# Substitutions in a minibinder against a Legionella InaA family protein

The target was a lipopolysaccharide kinase InaA family protein from Legionella pneumophila, and the sequence used may represent a single domain. The site consisted mainly of two target strands, with adjoining loops and part of a helix near the amino terminus. The binder was a 70-residue miniprotein.

Target sequence: MSKSRRSFEYAEYLRYLNILTPRPIAYIEVFSKMRLYQSYYITEYYAYDFSIRELINMNLNDRDKILRLFVQFTYDMHQKGILHLDNSPGNTLIRRKGNGLEFCVVDINRLKIGNVSLELGISNFNRISTDHEIVEVIADEYAKLTKSNQKDCLTTLWKHIKKYRLYPN

Starting binder sequence: MARLKPSDIPDQVKELPNGEPQPVPGAQLAEVIRIILEDAAKEKGKRPTAEIVNEADGLVVIQKDSPDDD

In silico complex, binder last:
């Protein structure tokens, strides 16, 4: 199954679970002598105001409040059995809507589907930032959502951040 | 988004970068898909397949990928 077909099918599944990703329109697969040669994934454009990358790198207004909402959005995915394996800061898009924010996940060709343990769920934030204040906000919110120990969550998150910096994929 | 001239669409399809999402006006999507499918069908040993489940009214995003890309 191609990367593009996988993205298409995952997008349908995410949207069925009420997890927002750009609306899938099509995929195209081109085979050469029984082997996948090329694929294309086509979606609606999702108009957004910023991503988690801009939130962090530009230190946007209400940063910590928005980070907690991002953690809540990601925890909702985890509760629904979805772990986004490419959860870089640029892959969560944010649109302002009335008094609130809309979160939309992209680059979804790699998902792990199944029960998300506490350690696995915390590890999903290992690519977001190395700034101590930001990491503390993320771990604190995840600990609250999971009713777990904040210090343990923080220690676990730093373990995975350091591991990722040594072996980035 | 800059609108493509109809005469530029075949060249734009050939120049699509791997792994990078590219915006396209939705009105041009059918022509882009047609070019991809026709070019693949002309080459010996290549067989295109496609699934199209939605129509697009505005801007769309196309991402071209090769097998075994990370």
């Amino acid at each position: 199954m191609s990367k593009s077909r996988r993205s298409f099918e995952y997008a349908e599944y995410l949207r069925y679970l009420n997890i927002l990703t750009p609306r899938p329109i099509a995929y195209i697969e081109v085979f050469s002598k029984m082997r996948l040669y090329q694929s294309y994934y086509i979606t609606e454009y999702y108009a957004y105001d910023f991503s988690i990358r801009e939130l962090i790198n530009m230190n946007l207004n209400d940063r910590d409040k928005i980070l907690r909402l991002f953690v809540q959005f990601t925890y909702d995915m985890h509760q629904k059995g979805i772990l986004h394996l490419d959860n870089s800061p640029g892959n969560t898009l944010i649109r302002r809507k009335g008094n609130g924010l809309e979160f939309c996940v992209v680059d979804i060709n790699r998902l792990k589907i199944g029960n998300v343990s506490l350690e696995l769920g915390i590890s999903n934030f290992n690519r977001i930032s190395t700034d101590h204040e930001i990491v503390e906000v993320i771990a604190d919110e995840y600990a609250k959502l999971t009713k777990s120990n904040q210090k343990d969550c923080l220690t676990t998150l730093w373990k995975h951040i350091k591991k990722y910096r040594l072996y980035p994929n | 988004m800059a609108r493509l001239k109809p005469s530029d669409i075949p060249d734009q399809v050939k120049e699509l970068p791997n792994g990078e999402p590219q915006p396209v006006p939705g009105a041009q999507l059918a022509e882009v898909i047609r070019i991809i499918l026709e070019d693949a069908a002309k080459e010996k040993g290549k067989r295109p397949t496609a699934e199209i489940v939605n129509e697009a009214d505005g801007l769309v995003v196309i991402q071209k990928d090769s097998p075994d890309d990370d």

All structures and binding effects described here were inferred by computation, not observed in experiments.

In the starting model, the binder's second strand paired with the target stretch from Ile25 to Phe31, and its third strand with the stretch from Ser39 to Tyr45. Its second helix rested on the target's Ile28, Val30, Tyr40 and Ile42. Each step was compared with the parent sequence, meaning the best design up to that point. Substitutions always refer to the binder.

## Step 1: p.Leu29Asp and p.Ala56Lys

Leu29, in the binder's second helix, lay against target Ile42, while the loop residue Ala56 only grazed target Ile25. The double variant was predicted to perform far worse than the parent sequence and was dropped.

No reliable bound arrangement emerged, so its contacts could not be read. Burying a charged aspartate against an isoleucine is a plausible cause, although the lysine may also have contributed.

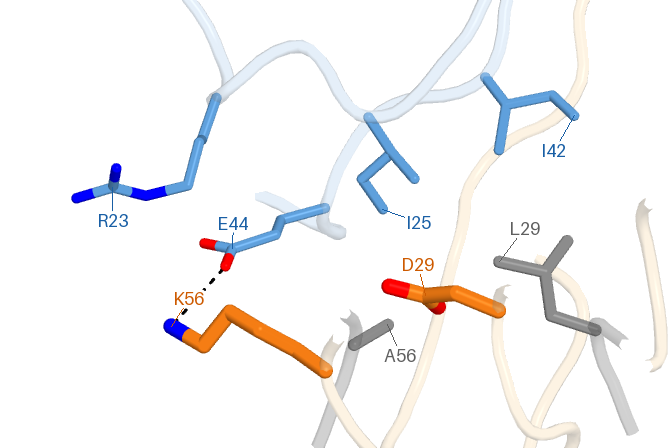
The p.Leu29Asp and p.Ala56Lys substitutions near target Arg23, Ile25, Ile42 and Glu44, with old side chains in gray, new ones in orange and target residues in blue. Dashes in these pictures mark polar contacts in a single prediction; the text goes by what most predictions agree on, which may be fewer bonds.

## Step 2: p.Lys46Gln

Lys46, in the binder's second strand, rested on target Val30, Ser32 and Tyr37. Taken on its own, p.Lys46Gln appeared to disfavor predicted binding, and lysine stayed.

Glutamine touched the same residues, so the contacts did not explain the loss. Lysine's longer hydrocarbon stem or its charge may have mattered.

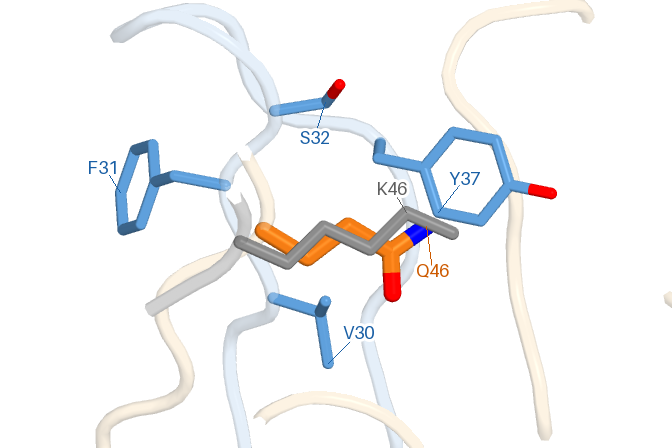
The p.Lys46Gln substitution beside target Val30, Phe31, Ser32 and Tyr37.

## Step 3: p.Asp65Ile

Asp65, in the binder's third strand, formed a salt bridge with target Lys3 and hydrogen-bonded through its backbone to target Gln38 and Ser39. The computed effect of p.Asp65Ile was unfavorable for binding, and it was not kept.

Isoleucine preserved the backbone bonds and still touched Lys3, but could not pair with its charge. It probably offered too little packing to repay the lost salt bridge.

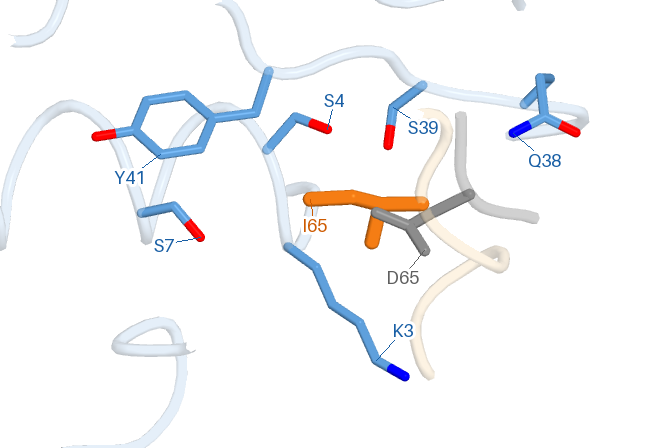
The p.Asp65Ile substitution among target Lys3, Ser4, Gln38, Ser39 and Tyr41.

## Step 4: p.Leu59Pro

Leu59, also in the binder's third strand, leaned on target Tyr45 and shared a backbone hydrogen bond with it. With p.Leu59Pro in place, predicted binding stayed about level, and the parent sequence was retained.

Both interactions survived. Proline has no amide hydrogen to donate, but its carbonyl can still accept a bond, and its nonpolar ring apparently served about as well as leucine against the tyrosine.

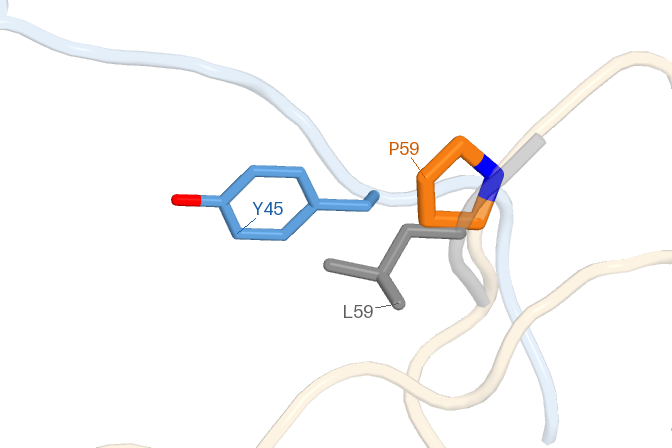
The p.Leu59Pro substitution next to target Tyr45.

## Step 5: p.Asn54Tyr

Asn54, in a binder loop, touched target Arg23 and Ile25 and hydrogen-bonded to Arg23 and the backbone of target Pro24. The binder bearing p.Asn54Tyr was expected to engage the target less tightly than the parent sequence, so it was set aside.

Tyrosine still touched Arg23 and Ile25, but traded the original hydrogen bonds for one to target Glu44. The exchange seemed a poor one, perhaps because the bond to the Pro24 backbone helped anchor the loop.

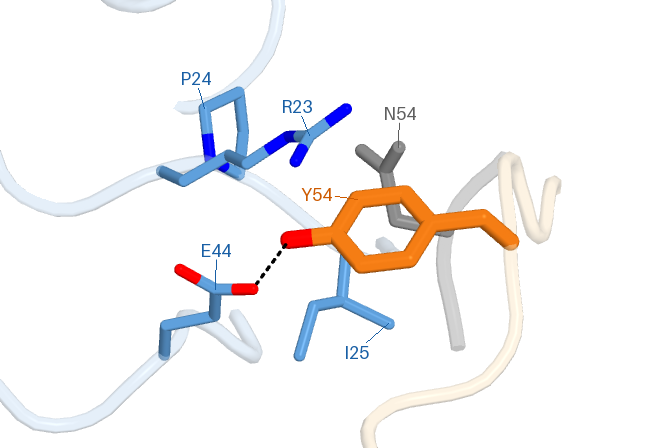
The p.Asn54Tyr substitution near target Arg23, Pro24, Ile25 and Glu44.

## Step 6: p.Asp70Tyr

Asp70, the binder's last residue, made only glancing contact with target Lys3. The p.Asp70Tyr variant performed worse than the parent sequence in the prediction and was discarded.

Tyrosine settled against Lys3, while binder Val60 lost contact with target Ile42. That loss, or the removal of a negative charge near the lysine, may have outweighed the added packing.

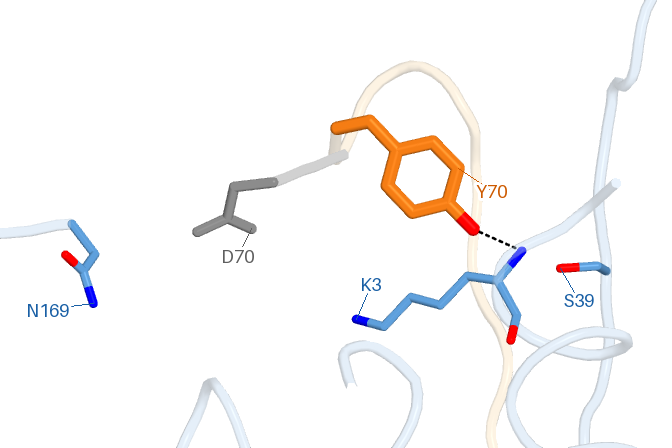
The p.Asp70Tyr substitution with target Lys3, Ser39 and Asn169.

## Step 7: p.Asn54Arg

Binder Asn54, with its hydrogen bonds to target Arg23 and Pro24, was replaced again. By itself, p.Asn54Arg appeared to favor predicted binding, and this variant became the parent sequence.

Arginine kept the bond to the Pro24 backbone and the packing against Arg23 and Ile25. Nearby, binder Glu51 gained contact with target Phe8, and binder Val53 with target Ile25. This closer fit presumably outweighed having a positive charge beside Arg23; flat guanidinium groups can stack despite their like charges.

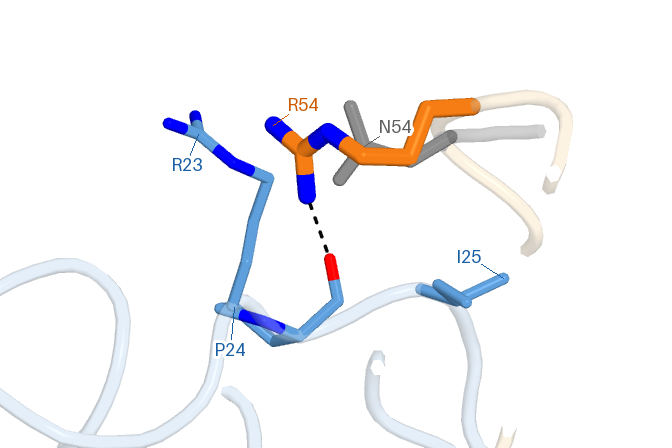
The p.Asn54Arg substitution beside target Arg23, Pro24 and Ile25.

## Step 8: p.Ala30Gly and p.Arg47Lys

Ala30, in the binder's second helix, had no lasting contact with the target, and Arg47, in its second strand, paired through the backbone with target Phe31. Together the substitutions had an unfavorable computed effect on binding, and neither was kept.

Lysine held the same backbone bond and glycine remained off the interface, leaving the result unexplained by contacts. Glycine tends to destabilize helices, but its effect could not be separated from the lysine's.

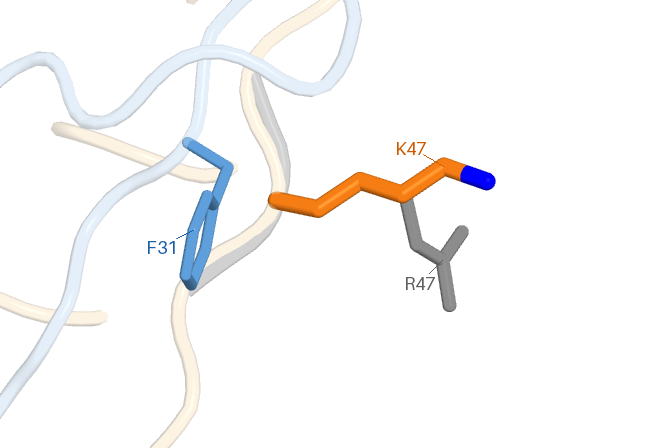
The p.Arg47Lys substitution next to target Phe31.

## Step 9: p.Thr49Val

Thr49, in the binder's second strand, shared a backbone hydrogen bond with target Glu29. With p.Thr49Val in place, modelled binding was about unchanged, so threonine stayed.

Valine kept that bond and added contact with target Phe31, while binder Glu51 lost a side-chain hydrogen bond to target Tyr27. These changes may have cancelled, and both threonine and valine are beta-branched residues well suited to strands.

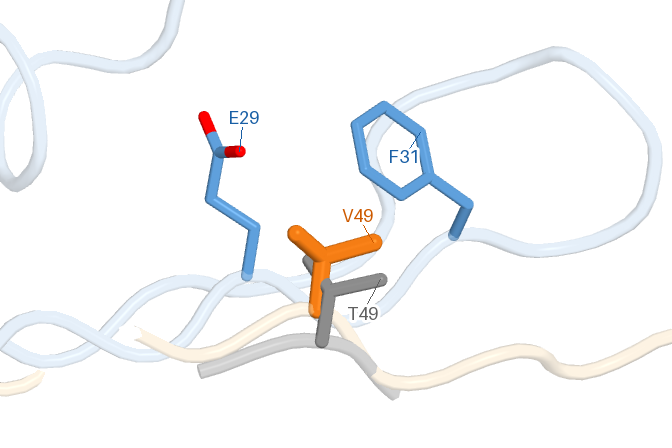
The p.Thr49Val substitution near target Glu29 and Phe31.

## Step 10: p.Pro48Val and p.Asp65Tyr

Pro48, in the binder's second strand, brushed target Glu29 and Val30. In the current parent model, binder Asp65 held only its backbone bond to target Ser39. The binder bearing both substitutions was predicted to engage the target about as tightly as the parent sequence, and was not adopted.

Valine stayed at the fringe, while tyrosine kept the Ser39 bond and reached target Lys3. Elsewhere, binder Arg47 gained contact with target Phe31, but binder Ala40 and Lys46 drew away from target Val30. Gains and losses may have balanced.

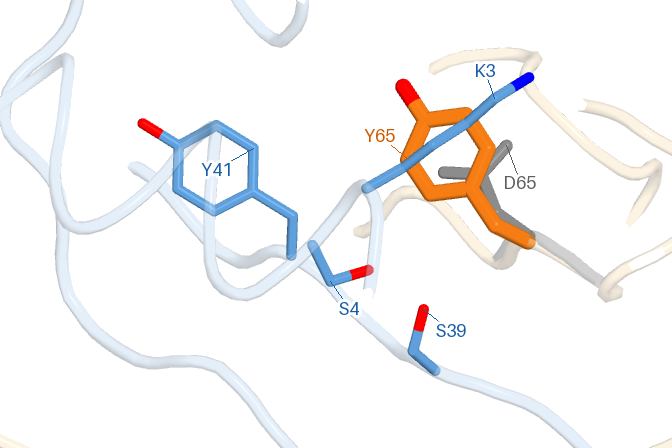
The p.Asp65Tyr substitution among target Lys3, Ser4, Ser39 and Tyr41.

## Step 11: p.Ile52Val

Ile52, in the binder's second strand, sat against target Ala26. The p.Ile52Val variant was computed to perform better than the parent sequence and took its place.

Valine kept the Ala26 contact, and binder Lys46 gained a hydrogen bond to target Tyr37. The smaller side chain may have let the paired strands sit more comfortably, though the local contacts showed no clear cause.

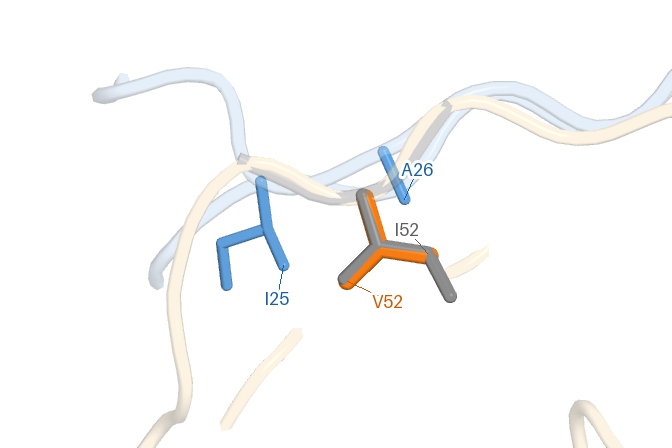
The p.Ile52Val substitution beside target Ile25 and Ala26.

## Step 12: p.Ala50Gln

Ala50, in the middle of the same binder strand, nestled against target Ile28. Taken alone, p.Ala50Gln appeared to disfavor predicted binding strongly, and it was rejected.

Glutamine lost Ile28 and only skimmed target Tyr27. Binder Glu51 lost its contact with target Phe8 and a hydrogen bond to Tyr27, and binder Val52 shifted from target Ala26 to Phe8. A longer, polar side chain probably did not fit the tight nonpolar space and displaced its neighbors.

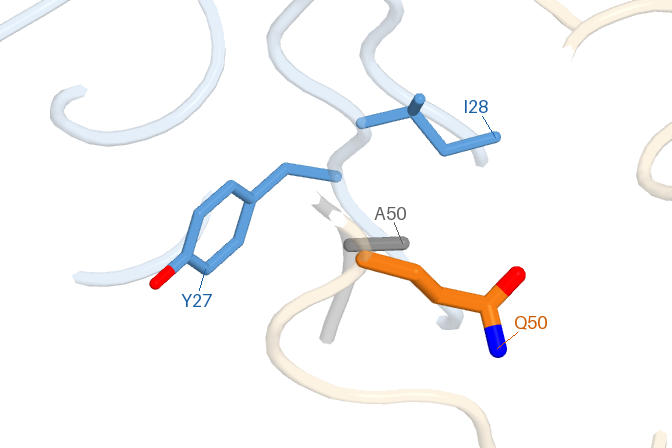
The p.Ala50Gln substitution near target Tyr27 and Ile28.

## Step 13: p.Leu59Arg

Binder Leu59 still lay against target Tyr45 and paired with its backbone. The modelled effect of p.Leu59Arg on binding was strongly unfavorable, so leucine remained.

Arginine kept both interactions, and although binder Lys46 lost its hydrogen bond to target Tyr37, the contacts hardly accounted for so large a drop. Since proline had been tolerated, the position may have needed a nonpolar side chain.

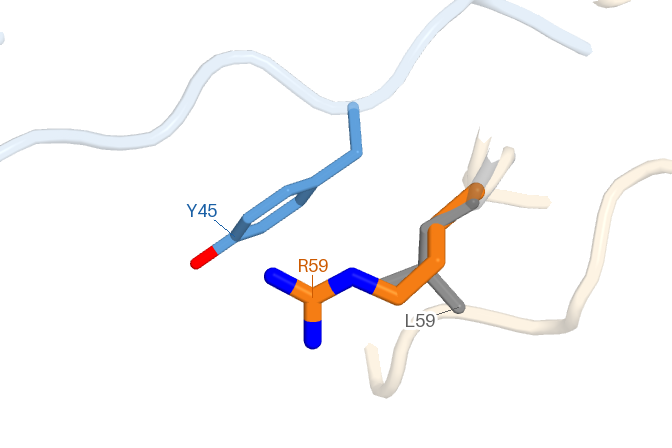
The p.Leu59Arg substitution next to target Tyr45.

## Step 14: p.Arg54Lys

Binder Arg54 rested on target Arg23 and Ile25 and hydrogen-bonded to the backbone of target Pro24. With p.Arg54Lys in place, predicted binding fell sharply, and arginine was retained.

Lysine lost the packing and the hydrogen bond but still put a positive charge near Arg23. Arginine's advantage therefore seemed to lie in its shape and hydrogen bonding. Both asparagine and arginine had bonded to Pro24, whereas the poorer tyrosine and lysine had not.

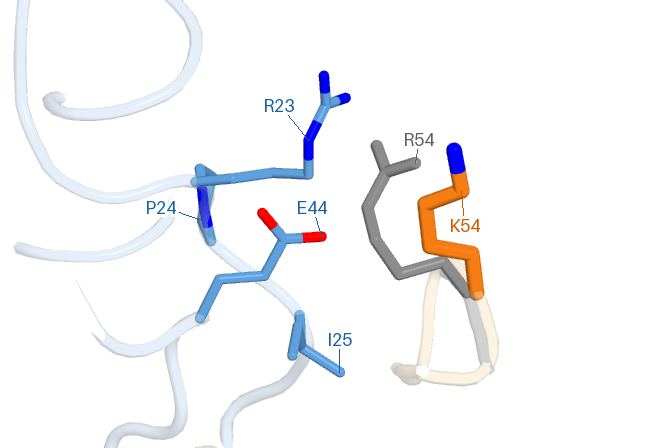
The p.Arg54Lys substitution with target Arg23, Pro24, Ile25 and Glu44.

## Step 15: p.Lys64Ile

Lys64, in the binder's third strand, lay along target Gln38 and Tyr40. The binder bearing p.Lys64Ile was predicted to engage the target far less tightly than the parent sequence, and was abandoned.

It docked differently, with Ile64 touching target Ile25 and Ile42 and pairing with the backbone of target Thr43 and Tyr45. Binder residues 59 to 61 had filled those roles before. An extra hydrophobic residue may have encouraged the strand to pair in another register.

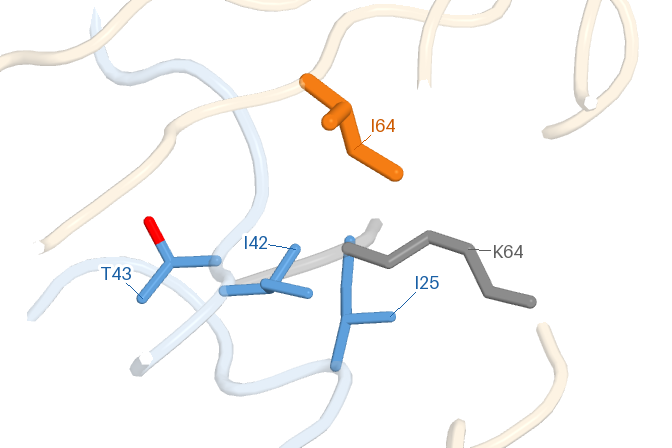
The p.Lys64Ile substitution near target Ile25, Ile42 and Thr43, with the old binder superimposed on the new pose.

## Step 16: p.Lys46Leu and p.Pro67Ala

Binder Lys46 touched target Val30, Ser32 and Tyr37, hydrogen-bonding to the last. Pro67, in the binder's tail, rested on target Leu36 and Tyr37. The double variant performed worse than the parent sequence by prediction and was not carried forward.

Leucine kept the packing without the hydrogen bond, while alanine exchanged proline's packing for a backbone bond to Tyr37. Binder Ala50 also lost contact with target Ile28. Either substitution could have been responsible.

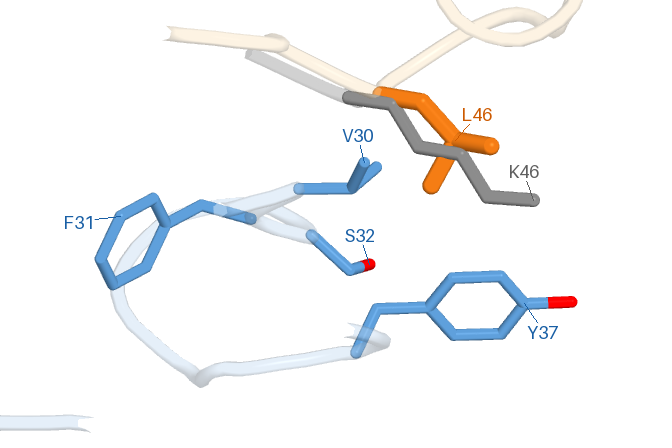
The p.Lys46Leu substitution beside target Val30, Phe31, Ser32 and Tyr37.

## Step 17: p.Pro23Leu and p.Asp65Trp

Pro23, in the binder's first strand, had no persistent target contact in the parent model. Binder Asp65 touched target Lys3 and paired with the backbone of target Ser39. Taken together, the substitutions appeared to favor predicted binding, and both were carried forward.

Leucine reached target Tyr45. Tryptophan kept the Ser39 bond and spread across target Lys3, Ser4 and Tyr41, where its broad ring may have supplied packing that isoleucine and tyrosine had not. Neither substitution was tried alone, so the credit could not be divided.

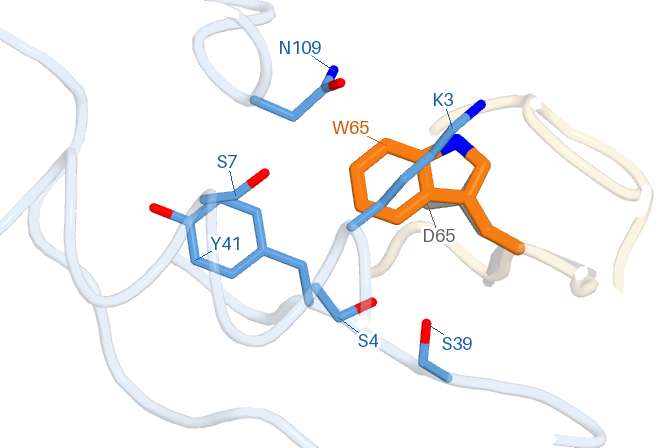
The p.Asp65Trp substitution among target Lys3, Ser4, Ser7, Ser39 and Tyr41.

## The final design

The best design overall carried p.Pro23Leu, p.Ile52Val, p.Asn54Arg and p.Asp65Trp. It was predicted to bind far better than the starting binder, with a confidently modelled interface.

Final binder sequence: MARLKPSDIPDQVKELPNGEPQLVPGAQLAEVIRIILEDAAKEKGKRPTAEVVREADGLVVIQKWSPDDD

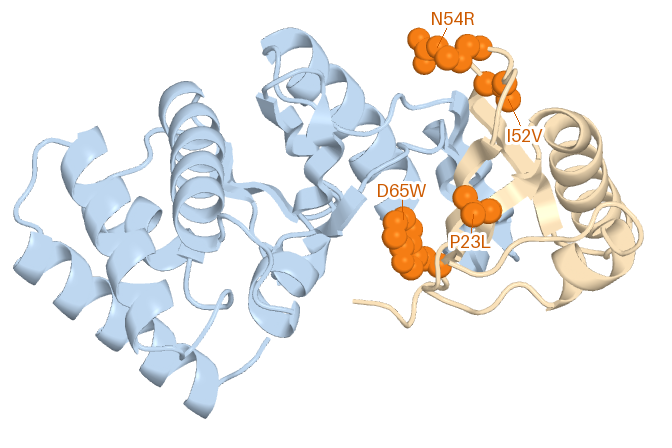
The whole final complex, with the target in pale blue, the binder in pale orange and the side chains that differ from the start as orange spheres.

## What this target wants from a binder

The predictions favored a binder that paired its backbone with both target strands and covered the hydrophobic surface formed by target Ile25, Ile28, Tyr40 and Ile42. Binder Leu29, Ile33, Ile36, Val60 and Ile62 supplied much of that cover, though most were never varied. Small nonpolar residues suited the second strand, with alanine at position 50 against target Ile28 and valine at 52 against target Ala26.

Around this core, the models favored arginine at binder position 54, bonded to the target's Pro24 backbone, a nonpolar residue at 59 against target Tyr45, and lysine at 46 and 64. Leucine at 23 and tryptophan at 65 were favored as a pair, extending the packing at both ends of the site.

The predictions argued against polar bulk at binder position 50, arginine at 59, lysine or tyrosine at 54, isoleucine at 64 or 65, tyrosine at 70 and, less certainly, a charge at 29. An added contact was not enough by itself, and the favored substitutions all left the existing strand pairing intact.